A tryptophan, set in a β-strand two places from a second tryptophan, is the most distinctive residue of the site examined here, on a cupin domain-containing protein from Pseudomonadota. The binder is a nanobody, and each candidate is made from, and compared with, the running best. However plausible, all structures and binding effects below are computed rather than measured.

Target sequence: MGPEGGSARLLAGTSGPDMVELWRWEMHPGEVFTSLGHPHGTFELFHVEQGILELCVVDTVTTIGAGNAAVARTDSPHHYANRGDGLLIFTMTVAEPGSL

Starting nanobody: EVQVVESGGGLVQPGGSLRLSCAASGFSFSESDYRLGWYRQAPGNQHERVAIIFSDGSTYYPDSVKGRFTISRDNAKNTGYLQMNSLKSEDTAVYYCATRVISPRVYYGMYWGQGTQVTVSS

Co-folded model of the target and the binder:
């Protein structure tokens, strides 16, 4: 489906005024995706289907294993990493509030 | 790296029209998942979202511009557009193109252009 290496697909999005997007991620071992941050007040919800997700927001590191979920405010620099040995698959909701 | 660059701003009379362009590089509209949008900021105000287009072609407009503004894109030119019709003085602002996309160089996030001024006055 996607190119070799990690990918993220936008599966769905709301039509506003709050912008909510559903993304599906696949990351191979050792891959890291970096973000400078989303608009103020943006939150992301994660559900890991397979593998182990490392989420780092500024200096806070959270590790999320298969079957587990988390939420983080991602309007600051952050990264998503696969530090494990196998394929990481997770879904991610990006919620960009219209009035914060 | 991902970049978006706006152009097409200027001075226009009330009731007039203007078309803004957003040239994108570092990703492809035809091969990527993305959200492209236009935001505006008047002095002393927060950024206001005025038009969004997703990679699947669906769009969003707030009530303040709905029916007057149209977002579109040309995949061959890798360029987005904002057609602004029936302009009013309250549309005066700096307009920014922004995209949320994953880049081939393993970057994901919101990328903003430098802004282009639109002034609506007689």
């Amino acid at each position: 489906m996607g190119p070799e290496g990690g990918s993220a697909r936008l599966l769905a999005g709301t039509s506003g005024p709050d912008m909510v997007e559903l993304w599906r991620w696949e990351m191979h071992p050792g891959e890291v995706f970096t973000s400078l941050g989303h608009p103020h007040g943006t939150f992301e919800l994660f559900h890991v289907e397979q593998g182990i997700l490392e989420l780092c927001v500024v200096d806070t590191v959270t590790t999320i294993g298969a079957g587990n979920a988390a939420v983080a405010r991602t309007d600051s620099p952050h990264h998503y990493a696969n530090r494990g040995d196998g394929l990481l698959i997770f879904t991610m909701t990006v919620a960009e509030p219209g009035s914060l | 790296e991902v970049q978006v660059v706006e152009s097409g701003g200027g001075l226009v009379q009330p009731g007039g029209s203007l078309r803004l362009s957003c040239a994108a590089s570092g990703f492809s509209f035809s091969e990527s998942d993305y959200r492209l949008g236009w935001y505006r900021q008047a002095p002393g105000n927060q950024h206001e979202r005025v038009a969004i287009i997703f990679s699947d072609g669906s769009t969003y407009y707030p009530d303040s511009v709905k029916g007057r503004f149209t977002i579109s894109r040309d995949n061959a030119k890798n360029t987005g557009y904002l057609q602004m019709n029936s302009l009013k003085s309250e549309d005066t602002a700096v307009y920014y193109c922004a995209t949320r996309v994953i880049s081939p160089r393993v970057y994901y996030g919101m990328y903003w252009g430098q802004g282009t001024q639109v002034t609506v006055s007689s």

Numbering is sequential along each chain and follows no antibody scheme. The starting nanobody cannot be placed reliably on the target.

## Candidate 1: D33N, S58R, Y108F

Together, D33N, S58R and Y108F appear beneficial to predicted binding. A defined pose emerges, with Phe108 of CDR3 nestled among the target's Trp23, Trp25, His38, Tyr80, Met92 and Val94, its backbone hydrogen-bonded to target Thr34 and Ser35. Binder Asn33 rests against target Arg9, and binder Arg58 hydrogen-bonds to the backbone of target Gly13. The largely aromatic pocket plausibly suits a phenyl ring, but no change is isolated. All three are carried forward.

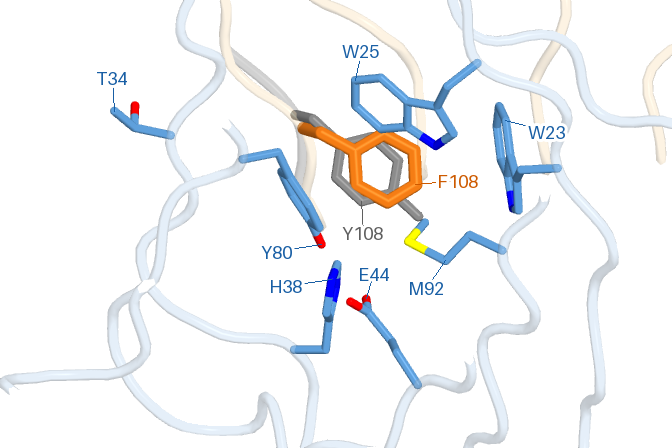
Y108F beside target Trp23, Trp25, His38 and Tyr80, with the old side chain gray, the new one orange and target residues blue. Throughout, dashed lines are the polar contacts of just the one model drawn; a bond that most other predictions lack is treated as absent in the text.

## Candidate 2: F54N, V106G, M110Y

With F54N, V106G and M110Y, the nanobody is predicted to be a far better binder than the running best. In CDR2, position 54 trades packing against target Leu10, Gly13 and Met19 for a hydrogen bond to Ser15. In CDR3, Gly106 gives up target Pro3 and Phe33 but stays paired with the Thr34 backbone. Binder Tyr110 covers target Pro39, as methionine did, and adds a hydrogen bond to Glu96. The new polar bonds may explain the gain, and all three changes are kept.

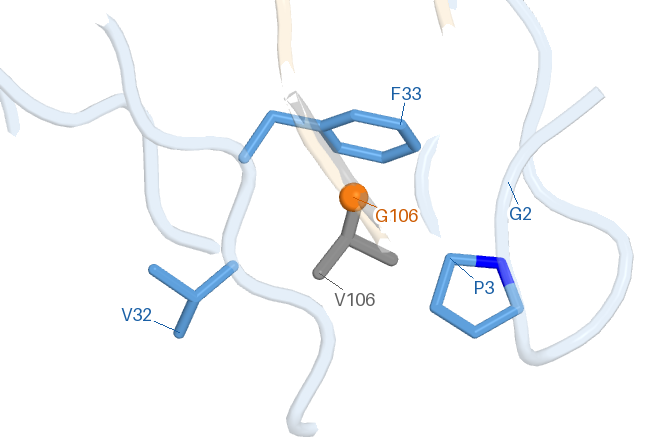
V106G with target Pro3, Val32 and Phe33.

## Candidate 3: R35S

R35S is computed to be strongly unfavorable for binding the target. Arg35 of CDR1 lies against target Leu10 and Met19, hydrogen-bonds to the Thr14 backbone and forms a salt bridge with Glu21. With serine, no reliable pose remains, suggesting that arginine's reach, charge or both are needed.

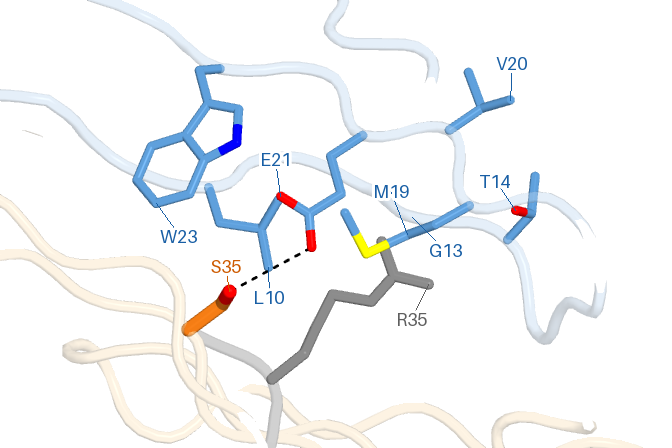
R35S with target Leu10, Thr14, Met19 and Glu21.

## Candidate 4: N33M, R58K, Y110F

Given N33M, R58K and Y110F, binding is expected to be greatly diminished. Binder Met33 only grazes target Leu10, and binder Lys58 loses arginine's hydrogen bonds to target Gly13 and Ser15. Binder Phe110 still covers target Pro39 but has no hydroxyl for Glu96. Seemingly conservative changes thus remove polar bonds, probably at a shared cost.

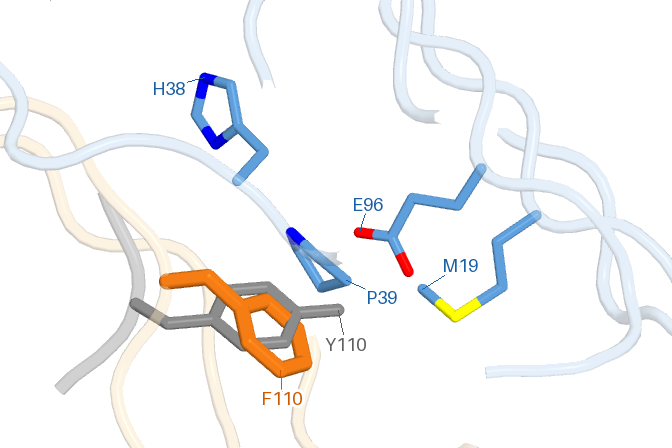
Y110F with target Pro39 and Glu96.

## Candidate 5: Y60A

Engineered into the running best, Y60A loosens modelled binding. Tyr60 of CDR2 lies along the target's Ser15, Gly16 and Pro17, whereas alanine reaches only Ser15. A broad ring seems to suit this loop, and contacts gained elsewhere do not compensate.

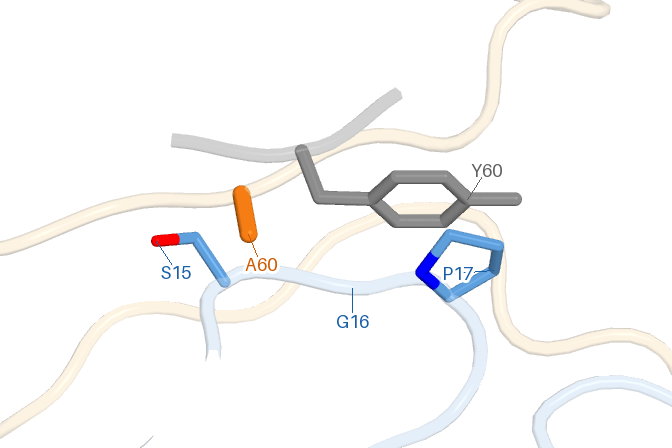
Y60A with target Ser15, Gly16 and Pro17.

## Candidate 6: R35K, N54L, I102F

R35K, N54L and I102F appear highly detrimental to predicted binding. Binder Lys35 keeps the salt bridge to target Glu21 but loses the bond to Thr14. Binder Leu54 swaps a hydrogen bond with target Ser15 for packing against Leu10, while binder Phe102 spreads onto target Gly6 and Ser7. Added packing apparently fails to replace the lost hydrogen bonds, though the three effects cannot be separated.

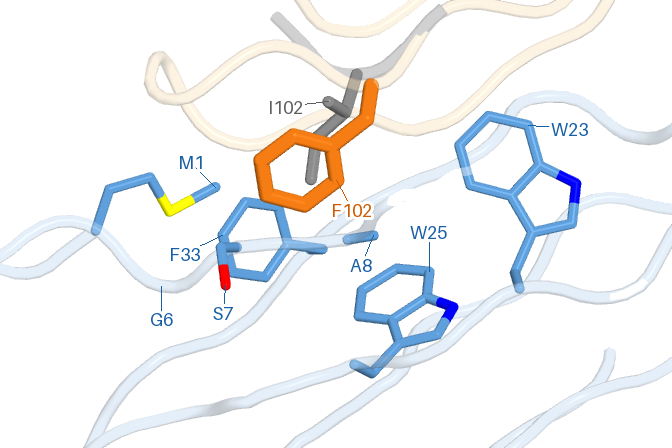
I102F with target Gly6, Ser7, Ala8, Trp25 and Phe33.

## Candidate 7: F108P

F108P is predicted to make a far poorer binder than the running best. No dependable pose is found. Proline removes both the ring that fills the target's aromatic pocket and the backbone NH available for pairing with target Thr34, and either loss could be responsible.

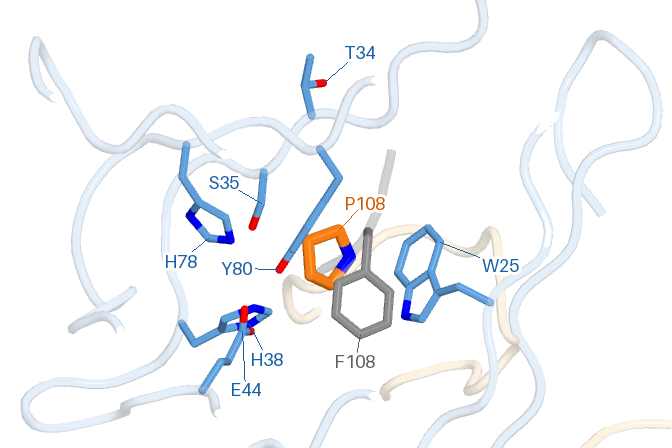
F108P, laid onto the earlier design's pose, with target Trp25, Thr34, His38 and Tyr80.

## Candidate 8: N33L, G106A, F108Y

The combination of N33L, G106A and F108Y is modelled as very unfavorable. Binder Tyr108 occupies the pocket and adds hydrogen bonds to target His38 and Glu44. However, the pose shifts, binder Ala106 loses the backbone pairing with target Thr34, and binder Leu33 leaves target Leu10. New hydrogen bonds need not help when the surrounding fit is disturbed.

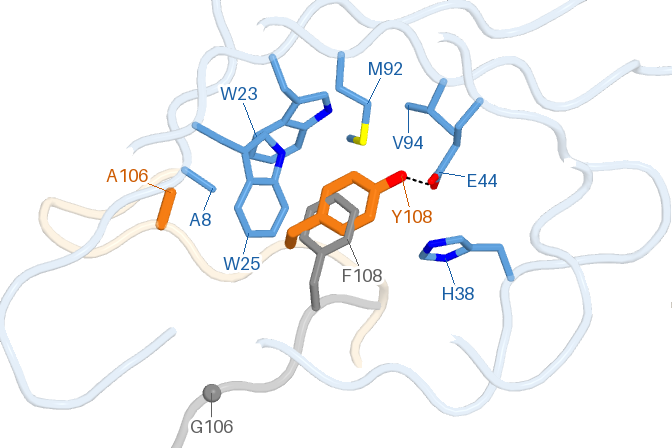
F108Y and G106A with target Trp23, Trp25, His38 and Glu44.

## Candidate 9: P104L

Given P104L, much weaker binding is expected. Pro104 of CDR3 merely brushes the target's first three residues, yet the leucine variant cannot be placed reliably. The contacts do not explain this; proline's rigid ring may help shape the loop.

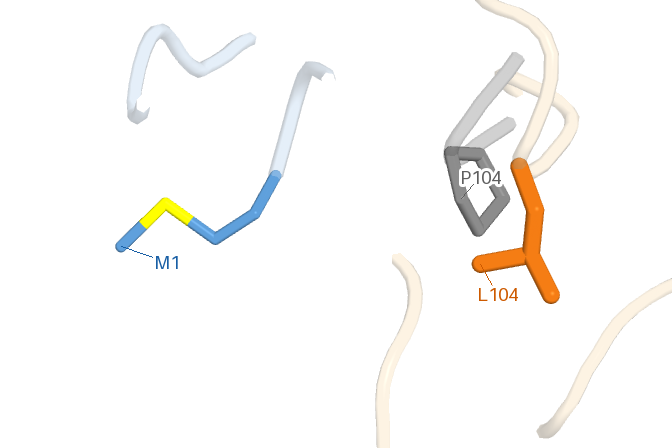
P104L with target Met1.

## Candidate 10: Y34W

Introduced into the running best, Y34W tightens predicted binding. Neither residue at this CDR1 position holds a lasting contact with the target, so the effect is presumably indirect. Neighbouring Asn33 gains a hydrogen bond to the backbone of target Ala8, binder Ile102 exchanges target Trp25 for Trp23, and binder Arg100 loses a salt bridge to target Glu96. The change is carried forward.

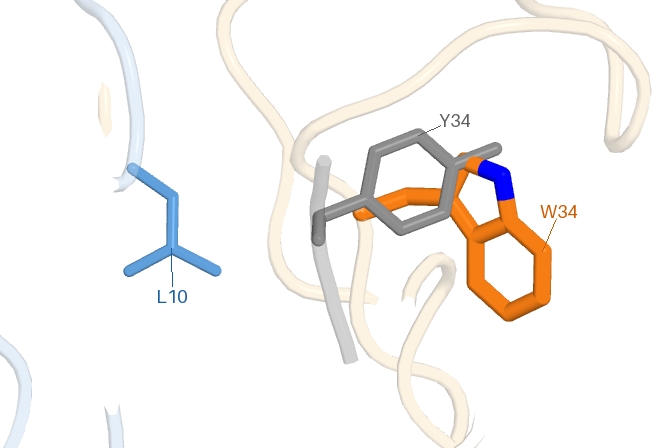
Y34W with target Leu10.

## Candidate 11: R100E, I102V, Y107F

R100E, I102V and Y107F appear detrimental to computed binding. Binder Arg100 forms a salt bridge with target Glu21; glutamate instead brings negative charge near target Glu21 and Glu96, a likely penalty despite a new hydrogen bond to His38. Binder Val102 retains isoleucine's partners and adds target Trp25, while binder Phe107 keeps target Thr34 but loses Ser35 and Leu36.

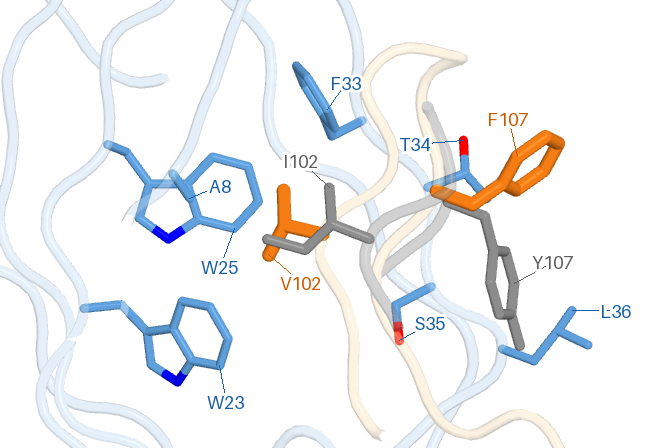
I102V and Y107F with target Trp23, Phe33, Thr34 and Leu36.

## Candidate 12: D56R, R58Y, I102R

With D56R, R58Y and I102R, the prediction is a much poorer binder than the running best. Binder Arg56 reaches target Leu10 and Leu11, and binder Arg102 forms a salt bridge with target Glu44. Binder Tyr58, however, forfeits arginine's bonds to target Thr14 and Glu21. The pose shifts and binder Asn33 loses its hydrogen bonds, losses that may outweigh the gains.

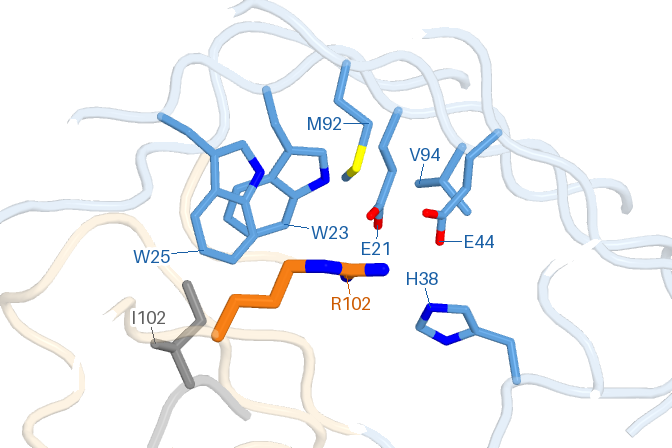
I102R with target Trp23, Trp25, His38 and Glu44.

## Candidate 13: S103Y, G106Q, Y107Q

Against this target, S103Y, G106Q and Y107Q are predicted to be unfavorable. Binder Tyr103 finds no stable partner. Binder Gln106 keeps the pairing with target Thr34 and adds contacts with Glu31 and Phe33, so that pairing does not require glycine. Binder Gln107 loses tyrosine's hold on target Thr34 to Leu36, a plausible source of the decline.

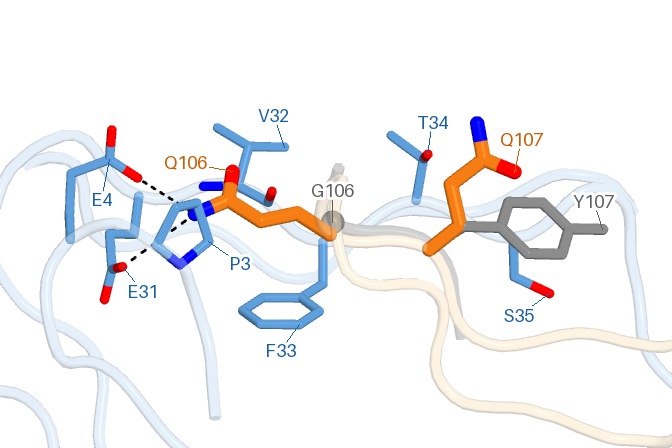
G106Q and Y107Q with target Glu31, Phe33, Thr34 and Ser35.

## Candidate 14: I102V

Given I102V alone, binding is expected to be diminished. Valine touches the same target residues as isoleucine, namely Ala8, Trp23 and Phe33, so the contacts offer no clear explanation. Being one carbon smaller, it may fill the space less snugly.

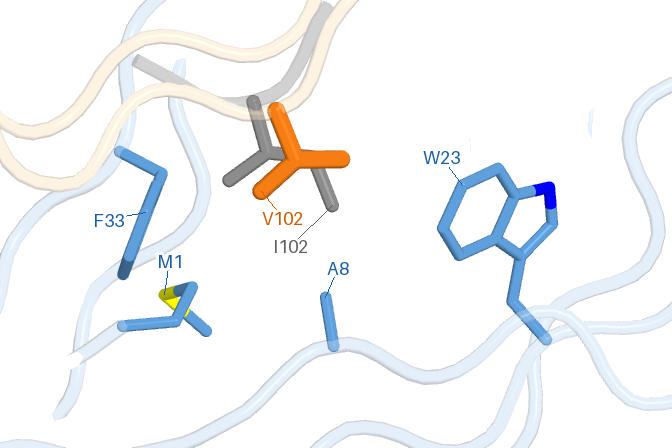
I102V with target Ala8, Trp23 and Phe33.

## Candidate 15: Y60G, G106I, G109V

Built into the running best, Y60G, G106I and G109V greatly loosen modelled binding. No credible pose survives. Binder position 60 loses the ring that covers target Gly16, Pro17 and Met19, while branched side chains replace two CDR3 glycines near target Thr34, Ser35 and His38. Lost packing and crowding could both contribute.

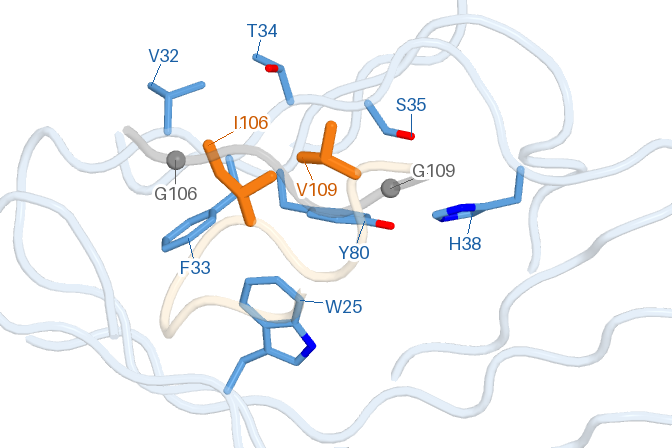
G106I and G109V, laid onto the earlier design's pose, with target Phe33, Thr34, Ser35 and His38.

## Candidate 16: D56P, Y107T, Y110R

D56P, Y107T and Y110R appear severely detrimental to predicted binding. Binder Arg110 keeps target Pro39 and forms a salt bridge with Glu96, but binder Thr107 only skims target Thr34, and binder Pro56 makes no lasting contact. The pose shifts and binder Arg35 loses its own bridge to target Glu96, so the new charge pair may simply replace an existing one.

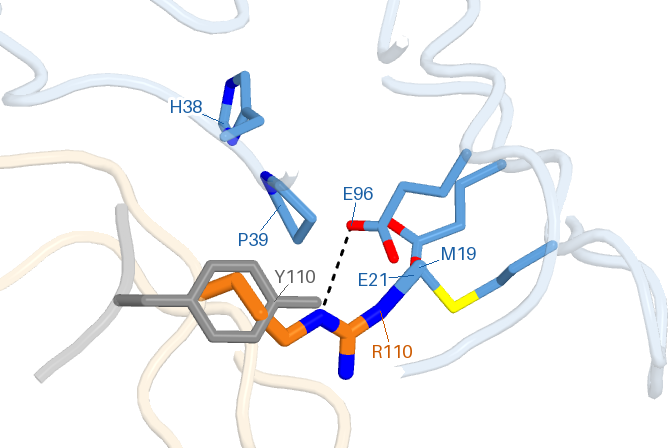
Y110R with target Glu21, Pro39 and Glu96.

## Candidate 17: R35D, P104L, Y107F

R35D, P104L and Y107F yield a predicted binder far poorer than the running best. The complex cannot be modelled with confidence, as with P104L alone. Aspartate at binder position 35 would probably also repel target Glu21 and Glu96, arginine's partners, and binder Phe107 lacks the hydroxyl that likely bonds to target Leu36.

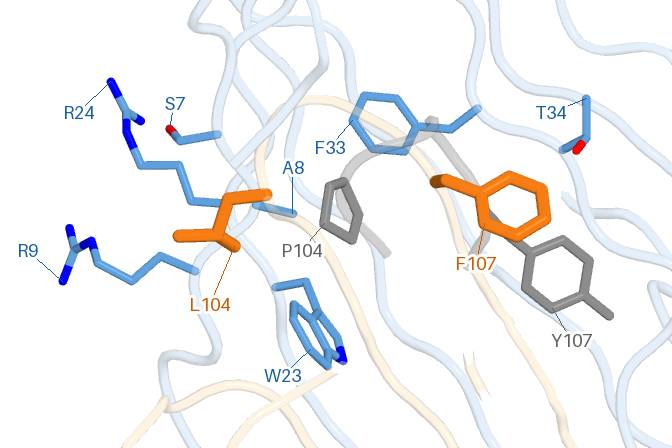
Y107F and P104L, laid onto the earlier design's pose, with target Trp23, Phe33 and Thr34.

## The resulting design

Candidate 10 is the best overall, carrying D33N, Y34W, F54N, S58R, V106G, Y108F and M110Y. It is predicted to bind far better than the starting nanobody, although its interface is modelled with only moderate confidence.

Final nanobody: EVQVVESGGGLVQPGGSLRLSCAASGFSFSESNWRLGWYRQAPGNQHERVAIINSDGRTYYPDSVKGRFTISRDNAKNTGYLQMNSLKSEDTAVYYCATRVISPRGYFGYYWGQGTQVTVSS

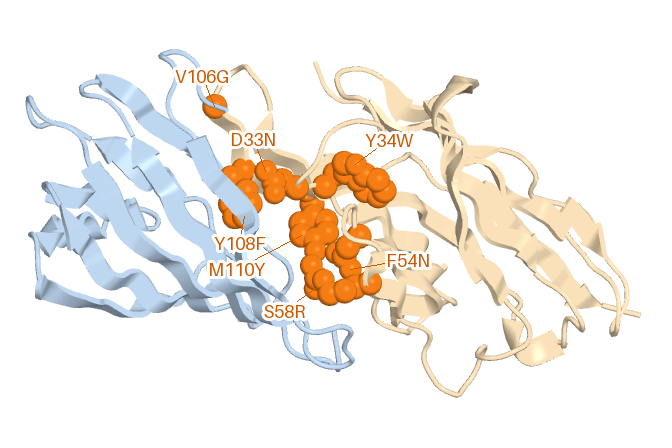
The final complex, with the target pale blue, the binder pale orange and side chains that differ from the start as orange spheres.

## What the target asks of a binder

The predictions favor a CDR3 that places Phe108 in the pocket around the target's Trp23 and Trp25, with Ile102 packed alongside and binder positions 106 and 108 paired with the backbone of target Thr34. They favor tyrosines at binder positions 60, 107 and 110, lying against target loops, with the latter two also forming hydrogen bonds.

The target's Glu21 and Glu96 are best met by long, positive side chains, supplied by the binder's Arg35, Arg58, Arg100 and the untested framework residue Arg49. Asparagines at binder positions 33 and 54 are supported only by combined changes, whereas single changes support Trp34 and Pro104 despite their scant contact with the target.

The predictions disfavor shortening binder residues 35, 60 or 102, putting leucine at 104, or putting proline at 108. With less certainty, they also argue against acidic side chains facing the target's glutamates, and against new contacts gained at the expense of the established pose.